# Designing a Minibinder Against a LytTR-Family Regulator

A phenylalanine next to a glycine-rich loop is the most distinctive feature of this site: a large, flat, greasy side chain among mostly polar neighbors. It belongs to a LytTR family transcriptional regulator from a Saprospiraceae bacterium. LytTR domains are DNA-binding domains found in many bacterial regulators.

Target sequence: MHKDRIALSNGNGFMFRPIQELMYCVADGSYTRLYFYPDFKYLVTKSLGQLEALLSDSGFLRIHKSHLINMVYVEEVKNQSVHLVIMKNGEELNYSRNKKYEILDYFNKPSDGQAEDRLWAK

Starting binder sequence: MEFKIIVAGKEITVYLTENDKGEYEYSAEVGNTIIIPDAPNKKKIKKYFKYFKKMIKEVIKEQ

The phenylalanine is F14. Beside it runs a target strand, R5 to S9, and further on lie K46 and the helix residues Q50 and L54. The binder is a 63-residue minibinder with four strands and a helix. Its strand 4 pairs with the target's R5–S9 strand through backbone hydrogen bonds, its helix lies over F14 and F16, and its strand 3 faces K46 and K3.

Structures and binding outcomes alike are computed; they are plausible, but none has been measured. Each variant below is compared with the reference, the best design so far, which at first is the starting design.

## I35V with M55W

The variant carrying I35V, in strand 4, and M55W, in the helix, was predicted to bind worse, so the reference stayed as it was. In the reference, I35 rested against the target's A7, and M55 touched A7 and F14. The variant had no pose reliable enough to read new contacts from. Tryptophan is much bulkier than methionine and may have fitted poorly beside A7, but the pair does not show which substitution did the harm.

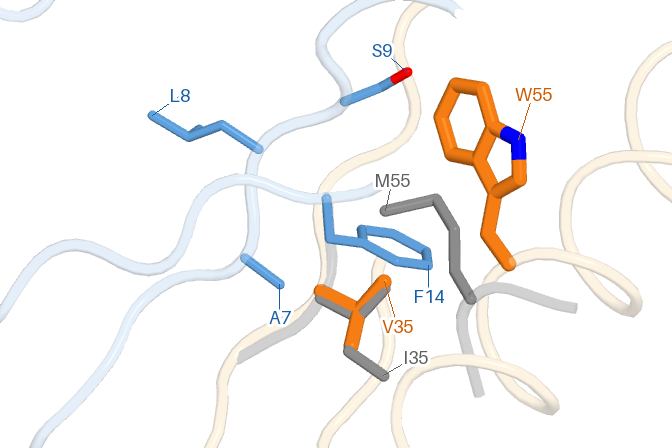
Close-up of I35V and M55W, with the old side chains in gray, the new ones in orange, and the target's A7, L8, S9 and F14 in blue. Throughout, dashed lines are the polar contacts of just the one model drawn; a bond that most other predictions lack is treated as absent in the text.

## E58F

E58F, in the helix, was predicted to bind about as well as the reference, and it was not carried forward. E58 lay against the target's F14; F58 kept that contact and added one with F16. An aromatic side chain suits aromatic neighbors, yet the extra contact brought no predicted gain.

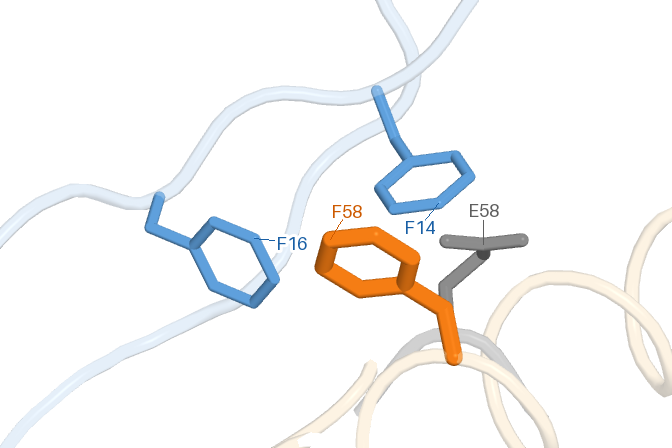
Close-up of E58F, with the target's F14 and F16.

## E58A

With E58A, at the same helix position, predicted binding was again essentially unchanged, and the reference stood. The small A58 still touched the target's F14. Since a large aromatic and a tiny alanine scored alike here, side-chain size at this position seems to matter little.

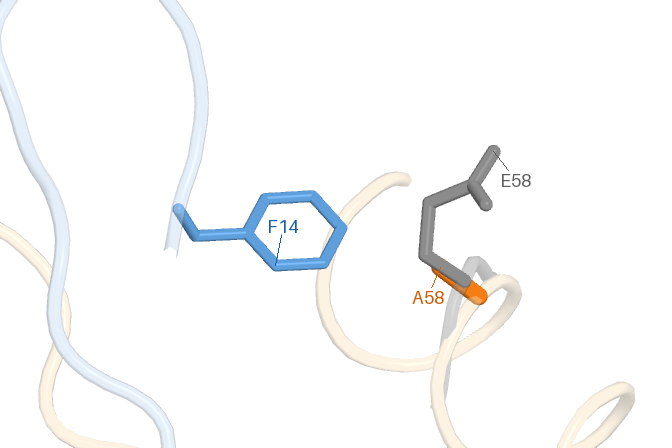
Close-up of E58A, with the target's F14.

## E25V with N32Y

Combining E25V, in strand 3, with N32Y, in the loop before strand 4, gave a variant predicted to bind much worse. The reference was kept. E25 had lain along the target's K46 and hydrogen-bonded to the backbone of S47, while N32 bonded to D4 and shared backbone hydrogen bonds with D4 and R5. The variant's pose was too uncertain to show what replaced these. A bulky tyrosine in place of a compact polar asparagine may have disturbed the contact with D4, though the two effects cannot be separated.

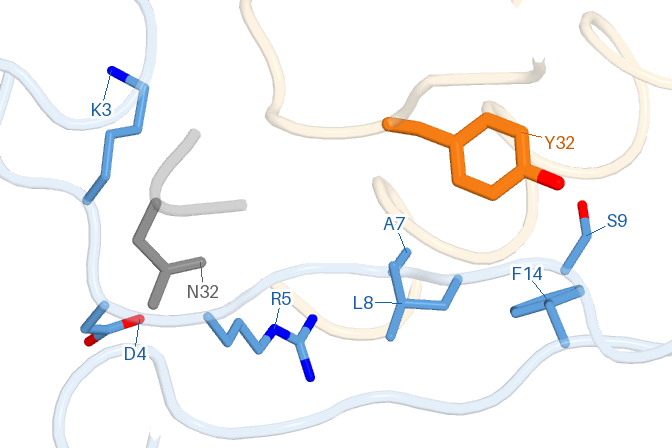
Close-up of N32Y, laid onto the earlier design's pose, with the target's K3, D4, R5, A7, L8, S9 and F14.

## Y26W with I34N

Y26W, in strand 3, and I34N, in strand 4, together were predicted to bind worse, leaving the reference in place. Y26 used its backbone to hydrogen-bond to the target's K46. I34 paired by backbone with R5 and A7 while its side chain lay against K3 and L54. No trustworthy pose was available for the variant. Asparagine is polar and so a poor match for L54, which may be part of the reason, but Y26W could also have contributed.

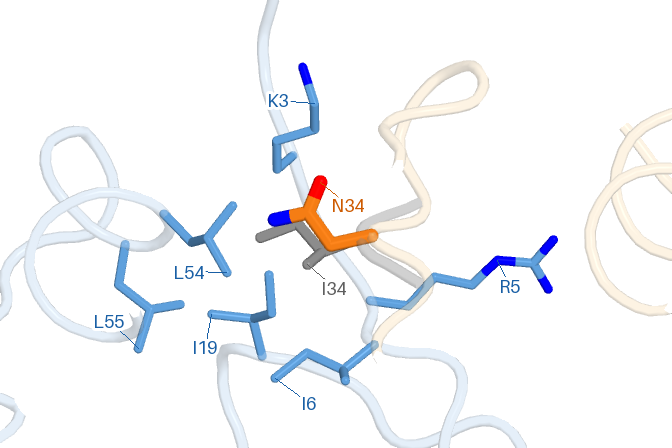
Close-up of I34N, laid onto the earlier design's pose, with the target's K3, R5, I6, I19, L54 and L55.

## A39E with E58M

The variant with A39E, at the end of strand 4, and E58M, in the helix, was predicted to bind worse and was dropped. A39 had rested on the target's T45, and E58 on F14; the new contacts could not be modelled with confidence. Position 58 had already accepted both phenylalanine and alanine, so suspicion leans toward A39E, which puts a larger, charged side chain where a small one sat. M58 was not tested alone, so this remains an inference.

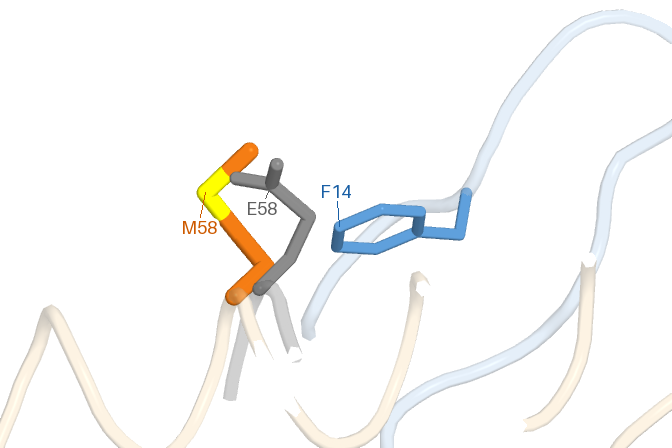
Close-up of E58M, with the target's F14.

## E29D with D38E

E29D, in strand 3, and D38E, in strand 4, were predicted to bind worse as a pair. The reference did not change. E29 formed a salt bridge with the target's K3, and D38 made a hydrogen bond to S9 through its backbone. The variant's own contacts were unclear. Both substitutions keep the negative charge and alter only the length, so the shorter D29 may have reached K3 less well; the effect of E38 is not isolated.

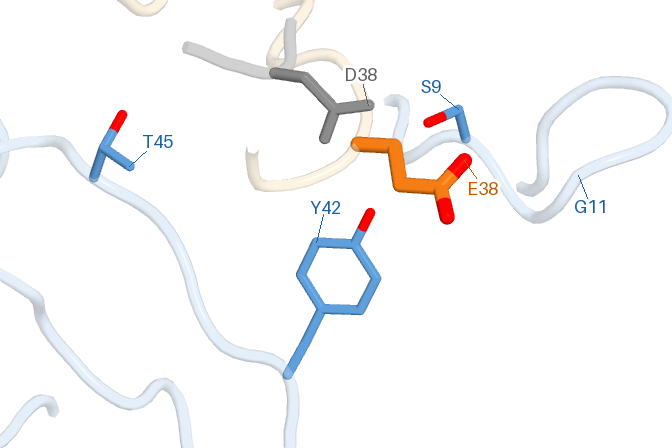
Close-up of D38E, with the target's S9, G11, Y42 and T45.

## N19S

N19S, in strand 2, left predicted binding about the same, and the reference was retained. N19 made only slight contact with the target's S30, and S19 made no lasting contact at all. With so little there to begin with, a shorter polar side chain had little to lose.

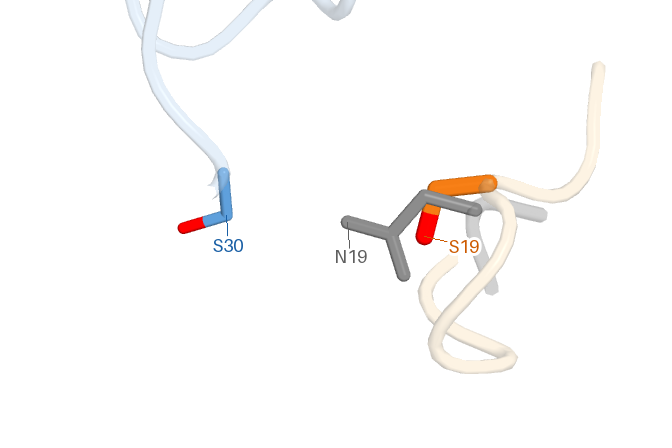
Close-up of N19S, with the target's S30.

## I34V with D38L

I34V and D38L, both in strand 4, gave a variant predicted to bind worse, so neither was carried forward. I34 had covered the target's K3 and L54, and D38 had hydrogen-bonded to S9 by its backbone. No dependable pose showed their replacements. Valine is smaller than isoleucine and may have covered L54 less fully, while D38L swapped a charged side chain for a greasy one; the pair does not divide the blame.

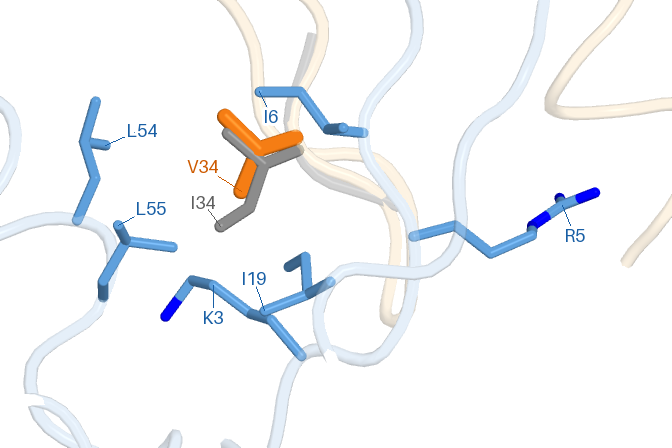
Close-up of I34V, with the target's K3, R5, I6, I19, L54 and L55.

## E25H

E25H, in strand 3, was predicted to bind about as well as the reference, which remained in use. E25's contact with the target's K46 and its bond to the S47 backbone gave way to a hydrogen bond and packing with T45, plus a backbone hydrogen bond to K46. Nearby, T17 gained a bond to K46, and N19 and D20 gained contacts with S30, while Y26 lost its bond to K46 and A39 its contact with T45. The gains and losses appear to have roughly balanced.

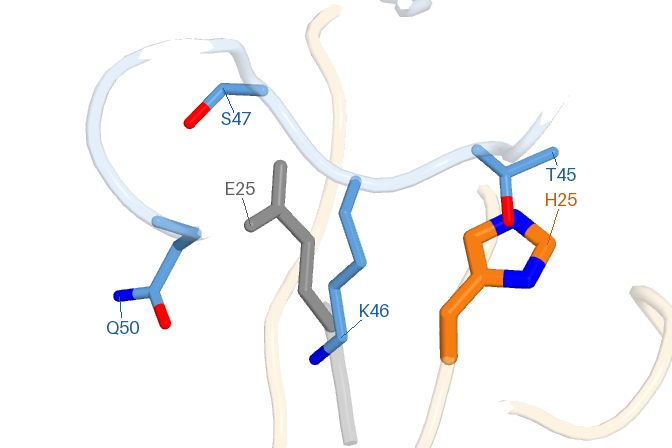
Close-up of E25H, with the target's T45, K46, S47 and Q50.

## N19S with I34M

The variant with N19S, in strand 2, and I34M, in strand 4, was predicted to bind worse and was set aside. Its pose was not reliable enough to compare with I34's contacts to the target's K3 and L54. Because N19S alone had made almost no difference in this same reference, I34M is the likelier cause. Methionine is greasy too, so greasiness alone does not seem to be enough here; isoleucine's particular shape may matter.

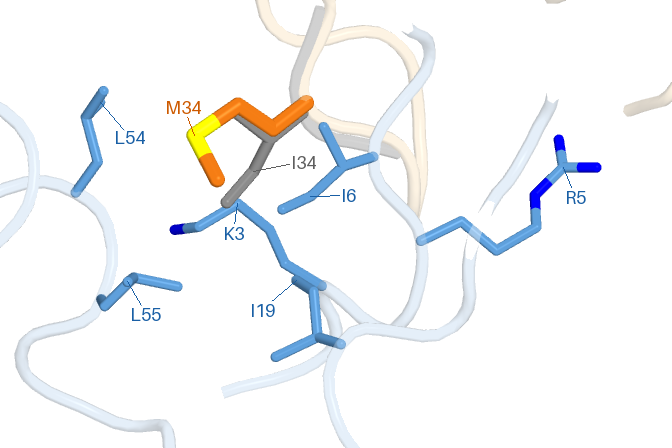
Close-up of I34M, with the target's K3, R5, I6, I19, L54 and L55.

## E25A with E58Q

E25A, in strand 3, and E58Q, in the helix, together were predicted to bind better, and this variant became the new reference. A25 touched the target's T45 and K46 and made a backbone hydrogen bond to K46; Q58 stayed against F14, as E58 had. T17 again gained a bond to K46, and N19 and D20 contacts with S30, while Y26 lost its bond to K46. E25H had brought those same neighboring gains without a predicted improvement, so they do not explain the result by themselves. Nor can the credit be split between the two substitutions.

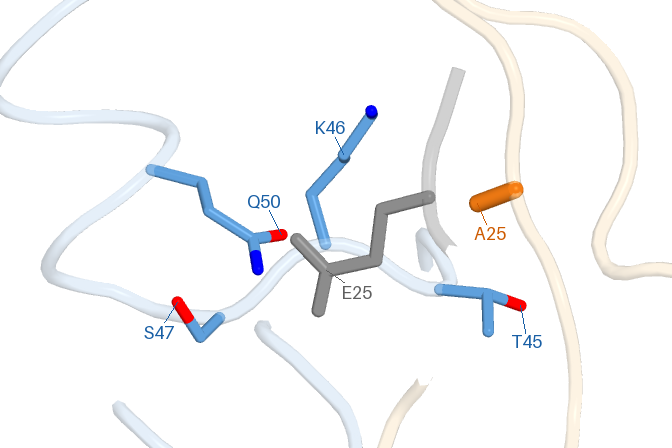
Close-up of E25A, with the target's T45, K46, S47 and Q50.

## K21H

K21H, in a loop, was predicted to bind about the same as the new reference and was not adopted. K21 lay against the target's S30; H21 made only light contact with S30 and Y31. D20 lost its bond to S30 and N32 its contact with M1, while I36 gained one with L54. This edge of the interface seems to carry little weight.

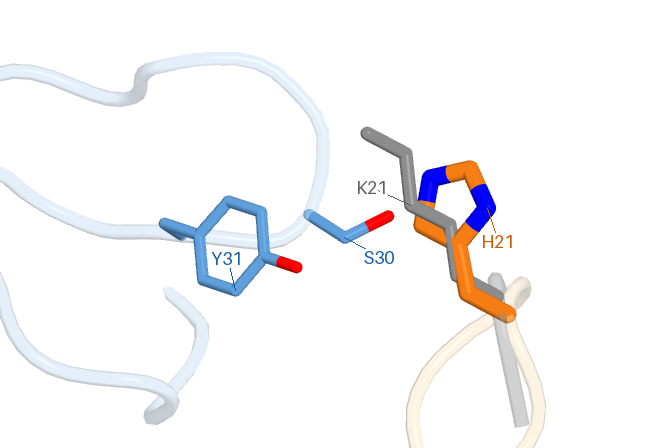
Close-up of K21H, with the target's S30 and Y31.

## I35V with D38Q

I35V and D38Q, both in strand 4, were predicted to bind better together, and both were carried into the reference. V35 made lighter contact with the target's A7 than I35 had. Q38 kept the backbone hydrogen bond to S9 and the bond to Y42 but lost some packing on S9. These contacts do not account for the gain. Glutamine does remove a negative charge while staying polar, which may have helped, but neither substitution was tested alone.

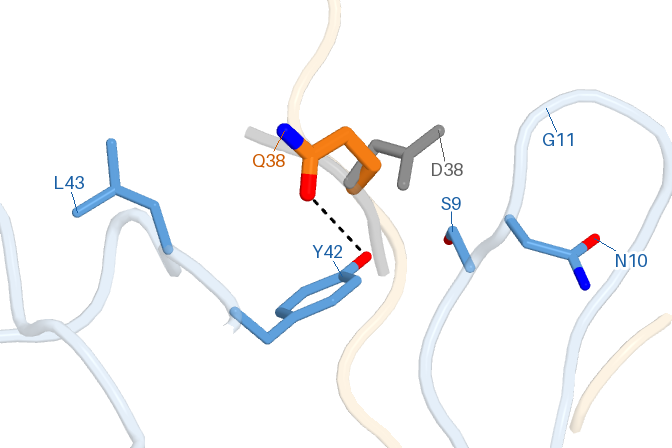
Close-up of D38Q, with the target's S9, N10, G11, Y42 and L43.

## S27T

S27T, in strand 3, was predicted to bind much worse, and the reference was kept. T27 retained S27's hydrogen bond to the target's K46 and even added packing against K46 and L54. Elsewhere, Y15 lost its contact with L54, I34 its contact with I6, and Q38 its bond to Y42. Threonine is slightly larger than serine, and the added bulk may have unsettled these neighbors, though the contacts only partly explain so large a drop.

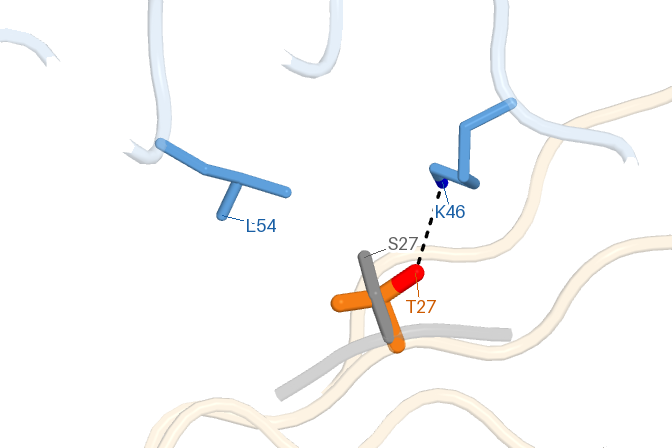
Close-up of S27T, with the target's K46 and L54.

## E23D with E62K

E23D, in strand 3, and E62K, near the end of the helix, made a variant predicted to bind worse, so the reference held. D23 kept E23's hydrogen bond and packing with the target's Y31. K62 still touched F16 but lost E62's salt bridge with R5. Placing a positive side chain near the positive R5 is a likely cost, although E23D may have added to it.

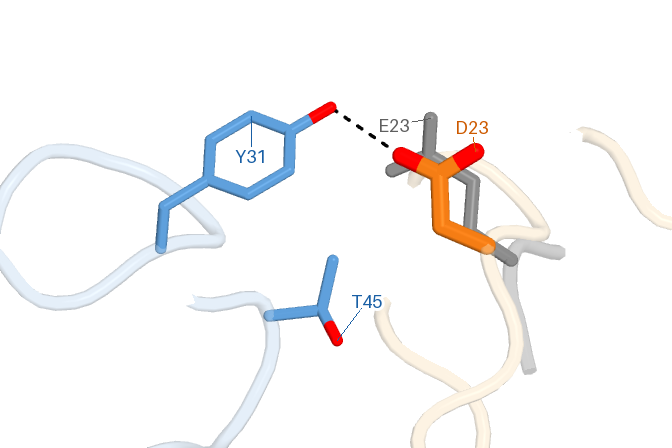
Close-up of E23D, with the target's Y31 and T45.

## P37L

P37L, in strand 4, was predicted to bind much better, and L37 joined the reference. P37 had only grazed the target's S9, whereas L37 packed firmly against it. I36 gained contact with L8, E23 with T45, and N19 a bond to the S30 backbone; Y15, T17 and A25 each lost a contact. Leucine's larger greasy side chain may have helped strand 4 settle, and here the gain belongs to a single substitution.

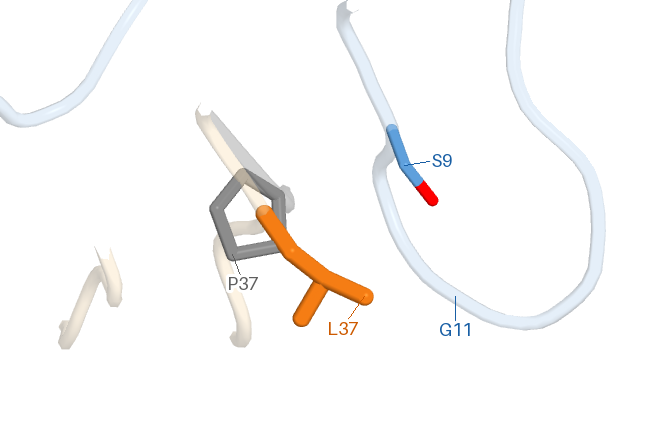
Close-up of P37L, with the target's S9 and G11.

## L37P with Q58E

L37P, in strand 4, and Q58E, in the helix, were predicted to bind worse together, and the reference was unchanged. P37 fell back to a faint contact with the target's S9, while E58 still lay against F14 as Q58 had. V35 lost its contact with A7. The result fits the gain seen when L37 came in alone; any separate effect of E58 stays unresolved.

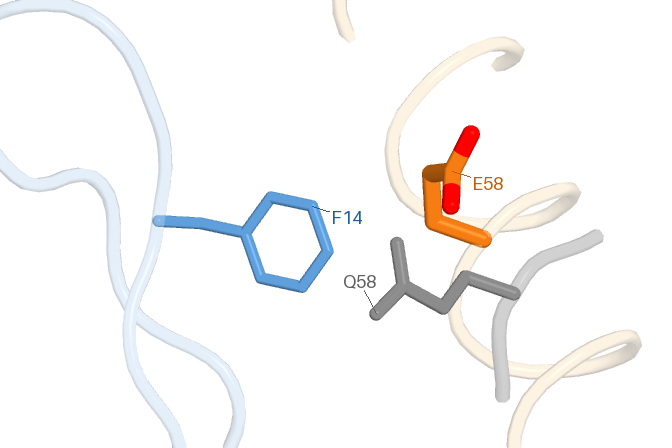
Close-up of Q58E, with the target's F14.

## The final design

The overall best is the last reference, which carries E25A, I35V, P37L, D38Q and E58Q. It was predicted to bind much better than the starting design.

Final binder sequence: MEFKIIVAGKEITVYLTENDKGEYAYSAEVGNTIVILQAPNKKKIKKYFKYFKKMIKQVIKEQ

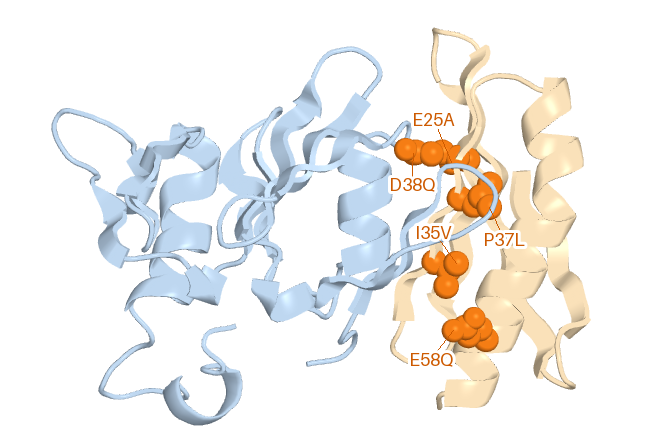
The whole final complex, with the target in pale blue, the binder in pale orange, and side chains that differ from the start as orange spheres.

## What this target wants from a binder

The predictions favor a strand that pairs with the target's R5–S9 strand. Within it, position 34 favors isoleucine against K3 and L54: asparagine, valine and methionine all came in weaker variants, with methionine the clearest case. Position 37 favors leucine over proline, the best-isolated gain. Glutamine at 38 appeared in an improved pair, whereas glutamate and leucine there appeared in weaker ones; valine at 35 shares that uncertainty. At 39, a small side chain looks safer than a charged one.

On strand 3, serine at 27 suits K46, and even threonine was predicted to be costly. Position 25 needs no negative charge, since histidine was neutral and alanine was part of an improved pair. Glutamate at 29 is worth keeping for its salt bridge with K3.

On the helix, glutamate at 62 suits R5, and a positive charge there is best avoided. Methionine at 55 fits beside A7 and F14, while tryptophan is doubtful. Position 58 is forgiving. In the loop before strand 4, asparagine at 32 suits D4, and a bulky tyrosine is a risk. Positions 19 and 21, near S30, tolerated change and offer the least to gain from the substitutions tried.